# Designing a minibinder against ribosomal protein uS17

The target is uS17 from Roseiflexus castenholzii, a protein of the small ribosomal subunit. The site lies along its beta strands, where hydrophobic side chains sit among charged ones.

Target sequence: MTEGRRRQFKVGRVVSNKMQKTVVVAVDYLKPHPLYRKIVRRTSKFHAHDEQQCQIGDVVRIGETRPLSKTKRWEVVEIIKRNEEA

The starting binder has 65 residues in three helices: QSMKEILFRIIALIYKYAKRSGQDIEEVAKVLEIYALQVEYANEDGEEDLYEELMEILEFLEAQQ

Computed backbone of the complex, before any changes:
Amino acid sequence: MTEGRRRQFKVGRVVSNKMQKTVVVAVDYLKPHPLYRKIVRRTSKFHAHDEQQCQIGDVVRIGETRPLSKTKRWEVVEIIKRNEEA
Amino acid sequence: QSMKEILFRIIALIYKYAKRSGQDIEEVAKVLEIYALQVEYANEDGEEDLYEELMEILEFLEAQQ
């Protein structure tokens, strides 16, 4: 880690696990709208390296990492909540 | 002022804001659940970006009072 800069983390839900060792994680935000003076919901999607066999619907914590490809700059660091069918 | 305190203040204010603005409270609650998880984990890691996001929301909500 470089001095004074901490690794960035996000929490989101797995929305795709179709690729080998890669999941897509959707992270929601609340952002104040600069013109309408409202809070809006925004969603960003991140490709994350997955060594923990995440399933769609899992809530995961992802951490920033060196670029593993053009689109994969994150990795799954832990599963916070598993998607429970029932 | 800790991120947990900021989040509690956001929760207290955003409920009134959502009712007043007609915004869907359930959608807001889903996103707040994620913020709560981020705050819980960030106390171990010290996330400045999360703090700034939470402060932006809180400042907006306080201005709506």

All structures and binding outcomes here come from computation, not measurement. Each variant makes replacements in the working design, the best binder so far.

## 1. L37->A + Y41->V + F60->V

What happens when three interface side chains on helices 2 and 3 shrink?

Result: Predicted affinity decreases. Binder position 37 loses target V11, position 41 loses target E78, and position 60 loses target R37 and K38. Binder Y17 also leaves target I39. Reduced surface coverage is a likely cause, though no single replacement can be blamed. The starting binder remains the working design.

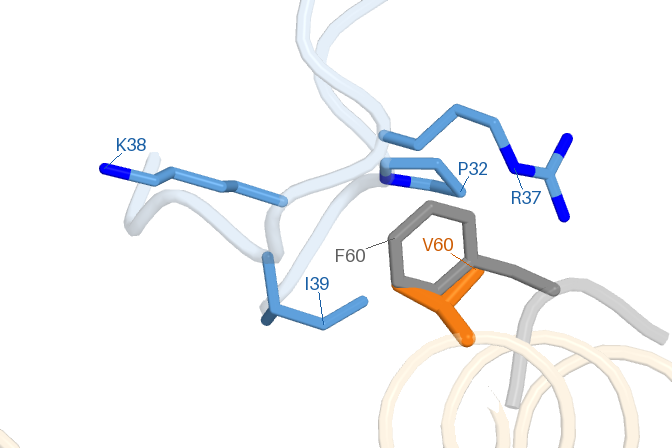
Binder F60->V beside target P32, R37, K38 and I39, with the old side chain gray, the new one orange and target residues blue. In every panel, a dashed line is a polar contact in that particular model; the text follows the consensus of the predictions, so the two can differ.

## 2. D45->E

Does the length of the acid at the end of helix 2 matter?

Result: Predicted binding is about the same. Binder D45 forms a salt bridge with target R61, rests against F9 and makes a backbone hydrogen bond to R6. The longer glutamate only grazes target R6, suggesting that these contacts add little here. D45 stays.

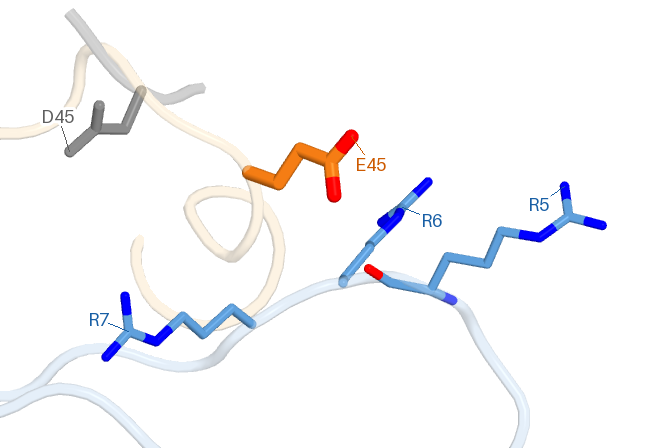
Binder D45->E near target R5, R6 and R7, with the old binder laid onto the new pose.

## 3. Q23->L + E56->A + I57->E

How does a loop leucine fare alongside a shifted charge on helix 3?

Result: The predicted loss is large. Originally, binder Q23 hydrogen-bonds to the backbone of target I39, binder E56 pairs with target K31, and binder I57 lightly touches target L30 and I39. The variant cannot be placed reliably, so its contacts are unknown. A charge beside those hydrophobic residues may be costly, but that replacement is not isolated. None is kept.

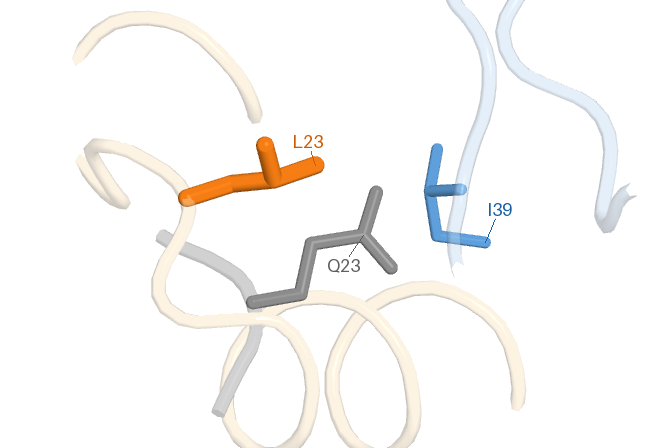
Binder Q23->L with target I39.

## 4. I57->Y

What does an aromatic ring do at this helix 3 position?

Result: The variant underperforms in silico by a wide margin. Isoleucine's light contact with target L30 and I39 gives way to a complex with no dependable arrangement. Tyrosine may be too bulky for the interface or for the binder's own helix packing. I57 stays.

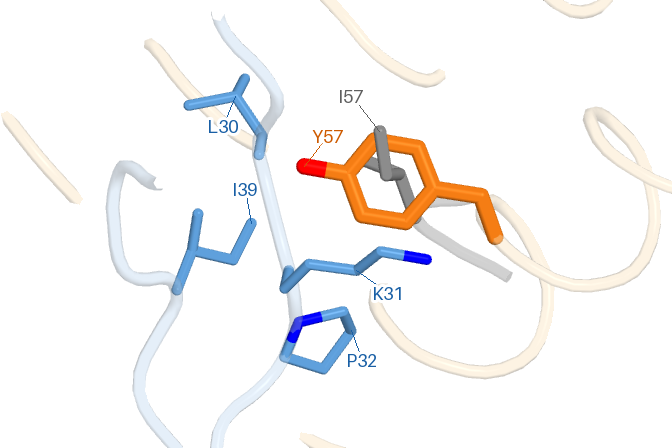
Binder I57->Y laid onto the earlier design's pose, near target L30, K31, P32 and I39.

## 5. K16->R + Y17->M + E48->K

What follows from two helix 1 replacements and a charge reversal in a loop?

Result: Predicted affinity is essentially unchanged. Binder positions 16 and 48 make no lasting target contact before or after. Methionine gives up binder Y17's packing and hydrogen bond with target I39, while binder V28 and L32 gain contact with target L30. These shifts may offset each other. The working design stands.

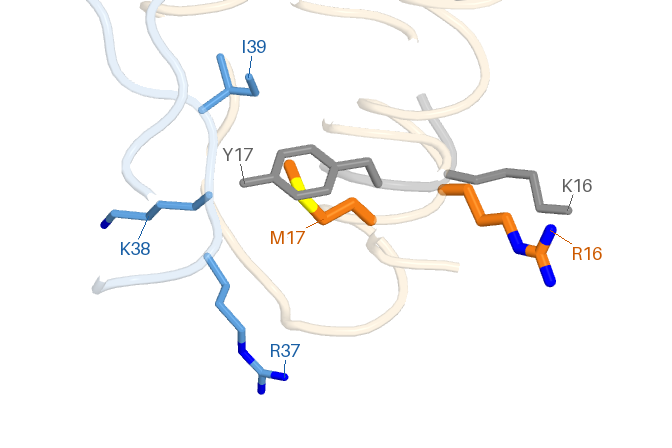
Binder Y17->M and K16->R with target R37, K38 and I39.

## 6. F60->H

How does a smaller, more polar ring on helix 3 compare?

Result: The two designs perform about equally in silico. Histidine retains target P32, R37 and I39 but loses K38. Binder Q64 gains a hydrogen bond to the target backbone, while binder Y17 and Q23 lose theirs. Either flat ring appears able to cover this patch. F60 is retained.

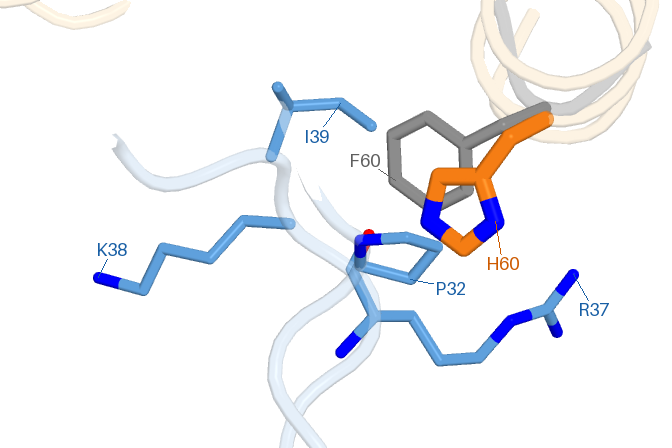
Binder F60->H with target P32, R37, K38 and I39.

## 7. I14->Y

What does an aromatic ring do at this helix 1 position?

Result: It is predicted to improve binding. Isoleucine only brushes target L30 and I39, whereas tyrosine lies against both. Its longer reach probably buries more hydrophobic surface, outweighing the loss of binder Q23's hydrogen bond to the target I39 backbone. Y14 enters the working design.

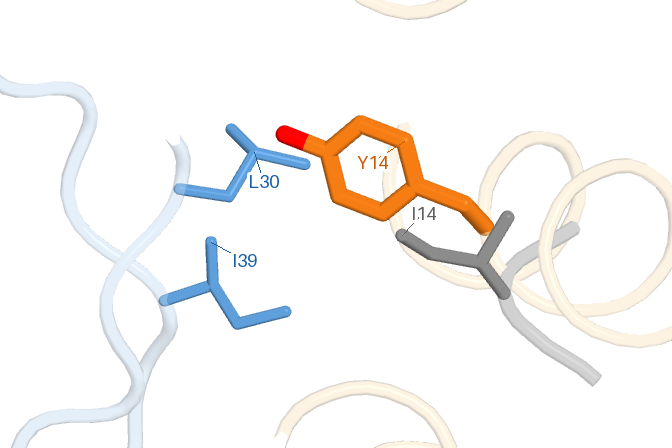
Binder I14->Y with target L30 and I39.

## 8. Q23->E + K30->R + V31->T

How does a loop acid combine with two similar-sized replacements on helix 2?

Result: Predicted affinity increases. Binder Q23 has no stable contact by now, but E23 forms a salt bridge with target R41. Binder R30 just reaches target R13 and D28, and binder T31 preserves valine's contacts with target L30 and R41. The new charge pair is a plausible contributor, although it is not tested alone. All three replacements carry forward.

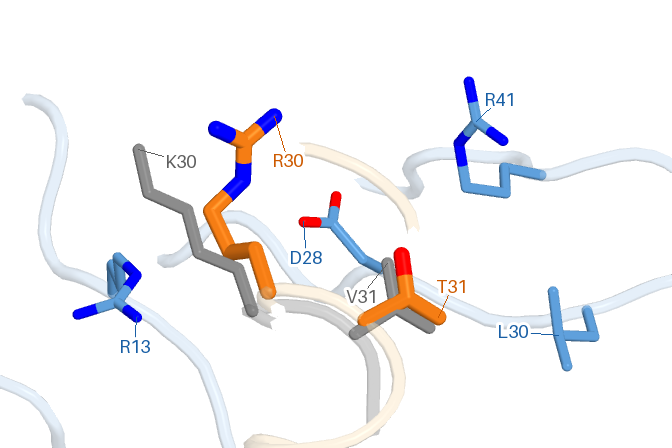
Binder V31->T and K30->R with target R13, D28, L30 and R41.

## 9. Y17->M + E27->D + Q38->N

What if two polar side chains on helix 2 shorten while helix 1 takes a methionine?

Result: This brings a predicted gain. Binder D27 forms a salt bridge with target R41, which glutamate only leaned against. Binder N38 adds a hydrogen bond to the backbone of target V11. Binder M17 largely releases target I39, while binder Y14 now touches and hydrogen-bonds to target R41. Shorter side chains may position their polar groups better, but the credit belongs to the set. All three are kept.

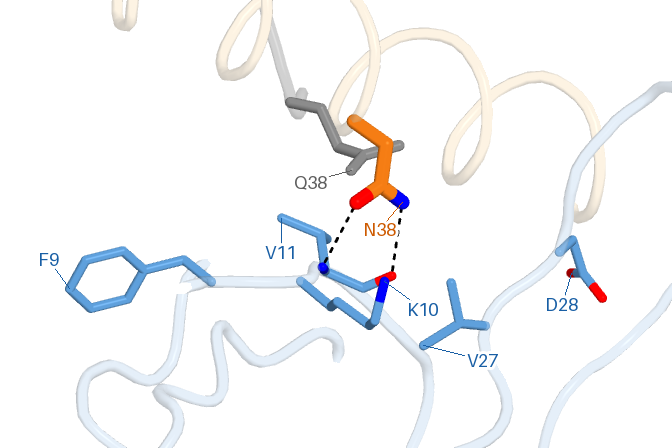
Binder Q38->N with target F9, K10, V11, V27 and D28.

## 10. S21->T + I57->L + Q64->N

What is the effect of three conservative replacements on helices 1 and 3?

Result: Predicted affinity decreases sharply. Binder position 21 stays clear of the target, leucine at 57 adds target P32, and asparagine at 64 loses the hydrogen bond to the target R37 backbone. Binder Y14 and E23 both let go of target R41. Changed packing on helix 3 may disturb that polar network. The variant is set aside.

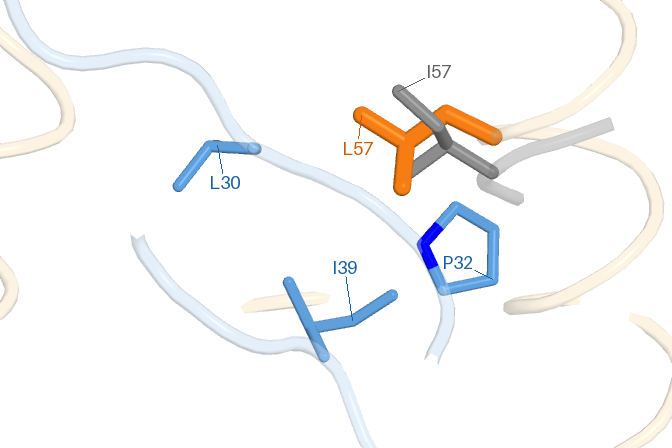
Binder I57->L with target L30, P32 and I39.

## 11. Y35->M + G46->M + E59->R

How do methionines in helix 2 and the following loop fare with a charge reversal on helix 3?

Result: There is no clear predicted change. Binder M35 keeps tyrosine's contacts with target Y29 and L30, binder M46 newly reaches target F9, and position 59 remains out of contact. Binder D27 and T31 lose their polar bonds to target R41, so gains and losses may balance. Nothing carries forward.

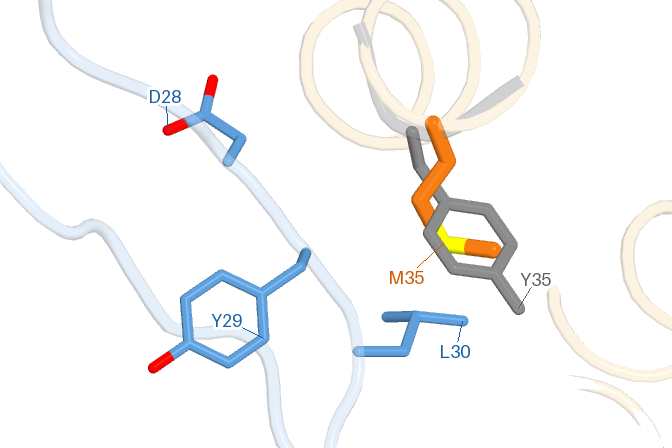
Binder Y35->M with target D28, Y29 and L30.

## 12. D27->E + G46->M + D49->E

What happens when the loop methionine comes with longer acids in helix 2 and the loop?

Result: The combination is predicted to impair binding. Binder E27 only skims target R41, losing aspartate's salt bridge. Binder M46 grazes target R6 and Q8, and neither acid at 49 holds a contact. Aspartate may suit the spacing at 27 better, but the methionine could also be responsible. The working design stands.

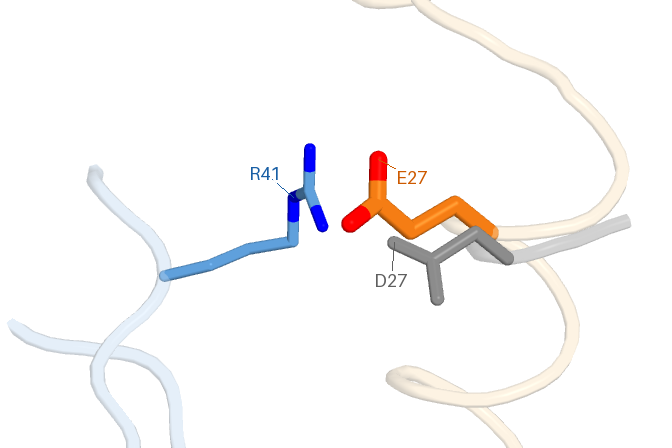
Binder D27->E with target R41.

## 13. G46->M + E53->Q + I57->L

How does the same methionine fare with two replacements on helix 3?

Result: The variant underperforms heavily in silico. Binder M46 gains target F9 and K10, binder Q53 gains target Y29, and position 57 trades target I39 for P32. As in variant 10, binder Y14 and E23 lose target R41. That casts suspicion on the shared I57->L without isolating it. None of the three is kept.

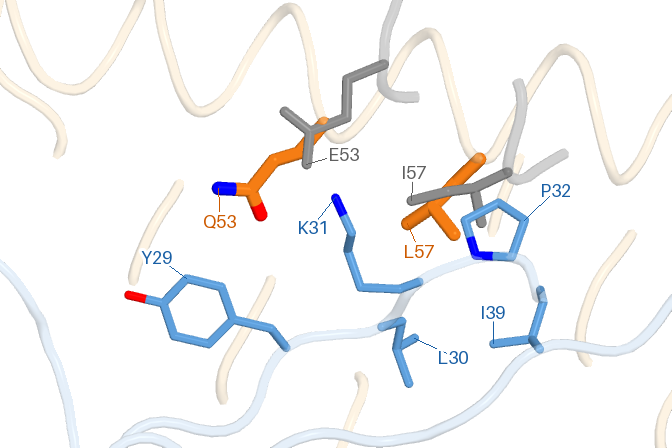
Binder I57->L and E53->Q with target Y29, L30, K31, P32 and I39.

## 14. G46->M

What does the loop methionine do alone?

Result: It gives a predicted loss. Neither residue holds a steady contact with the target, so contacts do not explain the outcome. Glycine may allow a loop shape that methionine adopts less readily. G46 stays.

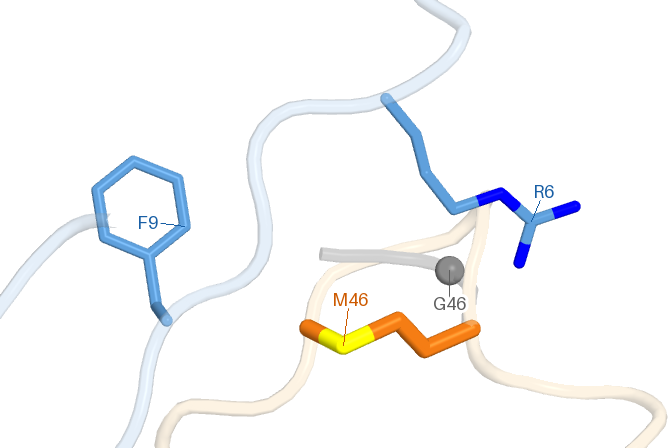
Binder G46->M near target R6 and F9, with the old binder laid onto the new pose.

## 15. Y35->M

What does the helix 2 methionine do alone?

Result: Predicted affinity decreases. Methionine retains target L30 but loses Y29, and binder D27 loses its salt bridge with target R41. The ring may cover this surface more dependably, since methionine reaches both residues only alongside the other replacements of variant 11. That combination was neutral, so the effects may not simply add. Y35 stays.

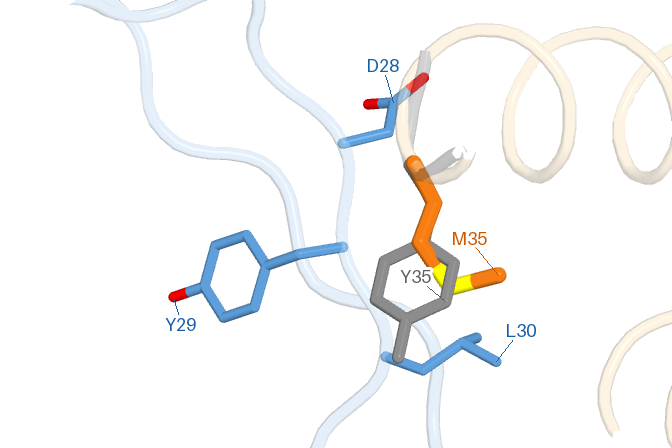
Binder Y35->M beside target D28, Y29 and L30.

## 16. R30->E + I34->N + N38->Q

How does helix 2 respond to a reversed charge, a new polar residue and a longer amide?

Result: The set is predicted to impair binding severely. Binder E30 forms a salt bridge with target R13, but position 34 loses target G12, D28 and V59, and position 38 loses its hydrogen bond to the target V11 backbone. The binder shifts, and its Y14 leaves target L30 and R41. Asparagine probably suits this valine-lined patch poorly, though all three replacements may contribute. None is adopted.

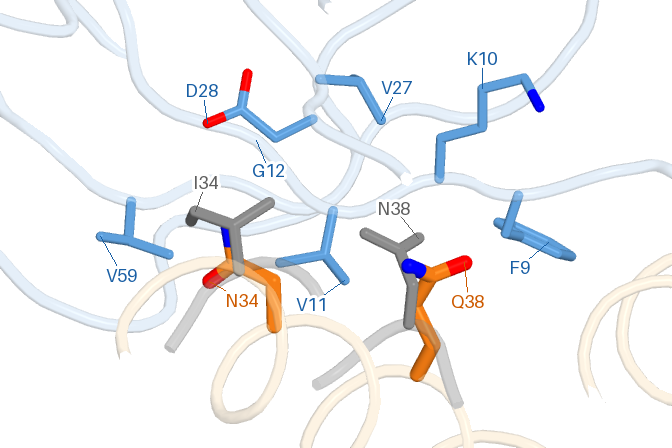
Binder I34->N and N38->Q with target residues including V11, G12, D28 and V59.

## 17. Y14->A

What happens when this helix 1 side chain is cut back to a methyl group?

Result: A large predicted loss follows. Tyrosine touches target L30, I39 and R41 and hydrogen-bonds to R41. With alanine, no reliable bound arrangement emerges. Together with variant 7, this suggests that the position needs enough reach to span these residues. Y14 stays.

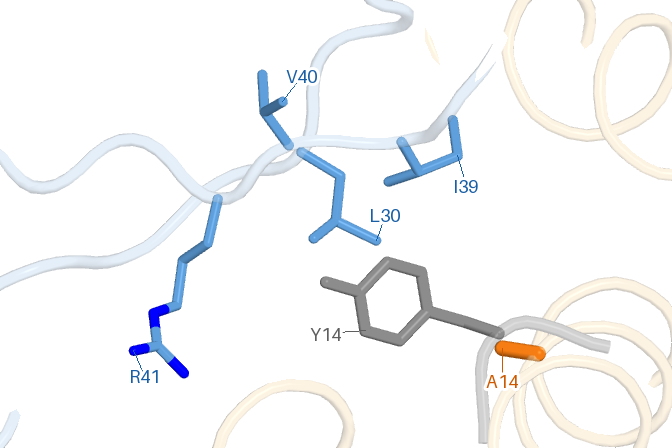
Binder Y14->A with target L30, I39, V40 and R41.

## The final design

Variant 9 is the best overall and far outperforms the starting binder in silico, with a confidently modelled interface. It carries I14->Y + Y17->M + Q23->E + E27->D + K30->R + V31->T + Q38->N.

Final sequence: QSMKEILFRIIALYYKMAKRSGEDIEDVARTLEIYALNVEYANEDGEEDLYEELMEILEFLEAQQ

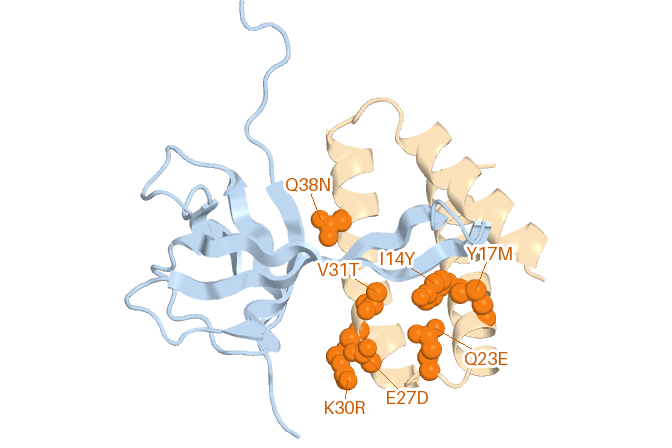
The whole final complex, with the target pale blue, the binder pale orange and side chains that differ from the start as orange spheres.

## What this target wants from a binder

The predictions favor covering target L30 and I39 with well-fitted side chains: tyrosine at binder position 14, which has the clearest support, plus Y35 and I57. Nearby, position 60 accepts either phenylalanine or histidine. Around target R41, they favor the binder's acids E23 and D27 and the hydroxyl-bearing Y14 and T31. At target V11, they favor hydrophobic I34 and the short amide of N38 on the binder. The evidence for positions 23, 27, 31, 34 and 38 comes only from combined replacements.

The predictions argue against shrinking binder Y14, putting tyrosine at 57, introducing methionine alone at 35 or 46, or trimming 37, 41 and 60 together. A polar residue at 34 is also suspect. Even conservative changes at 57 deserve caution, because every variant that replaces this isoleucine shows a large predicted loss.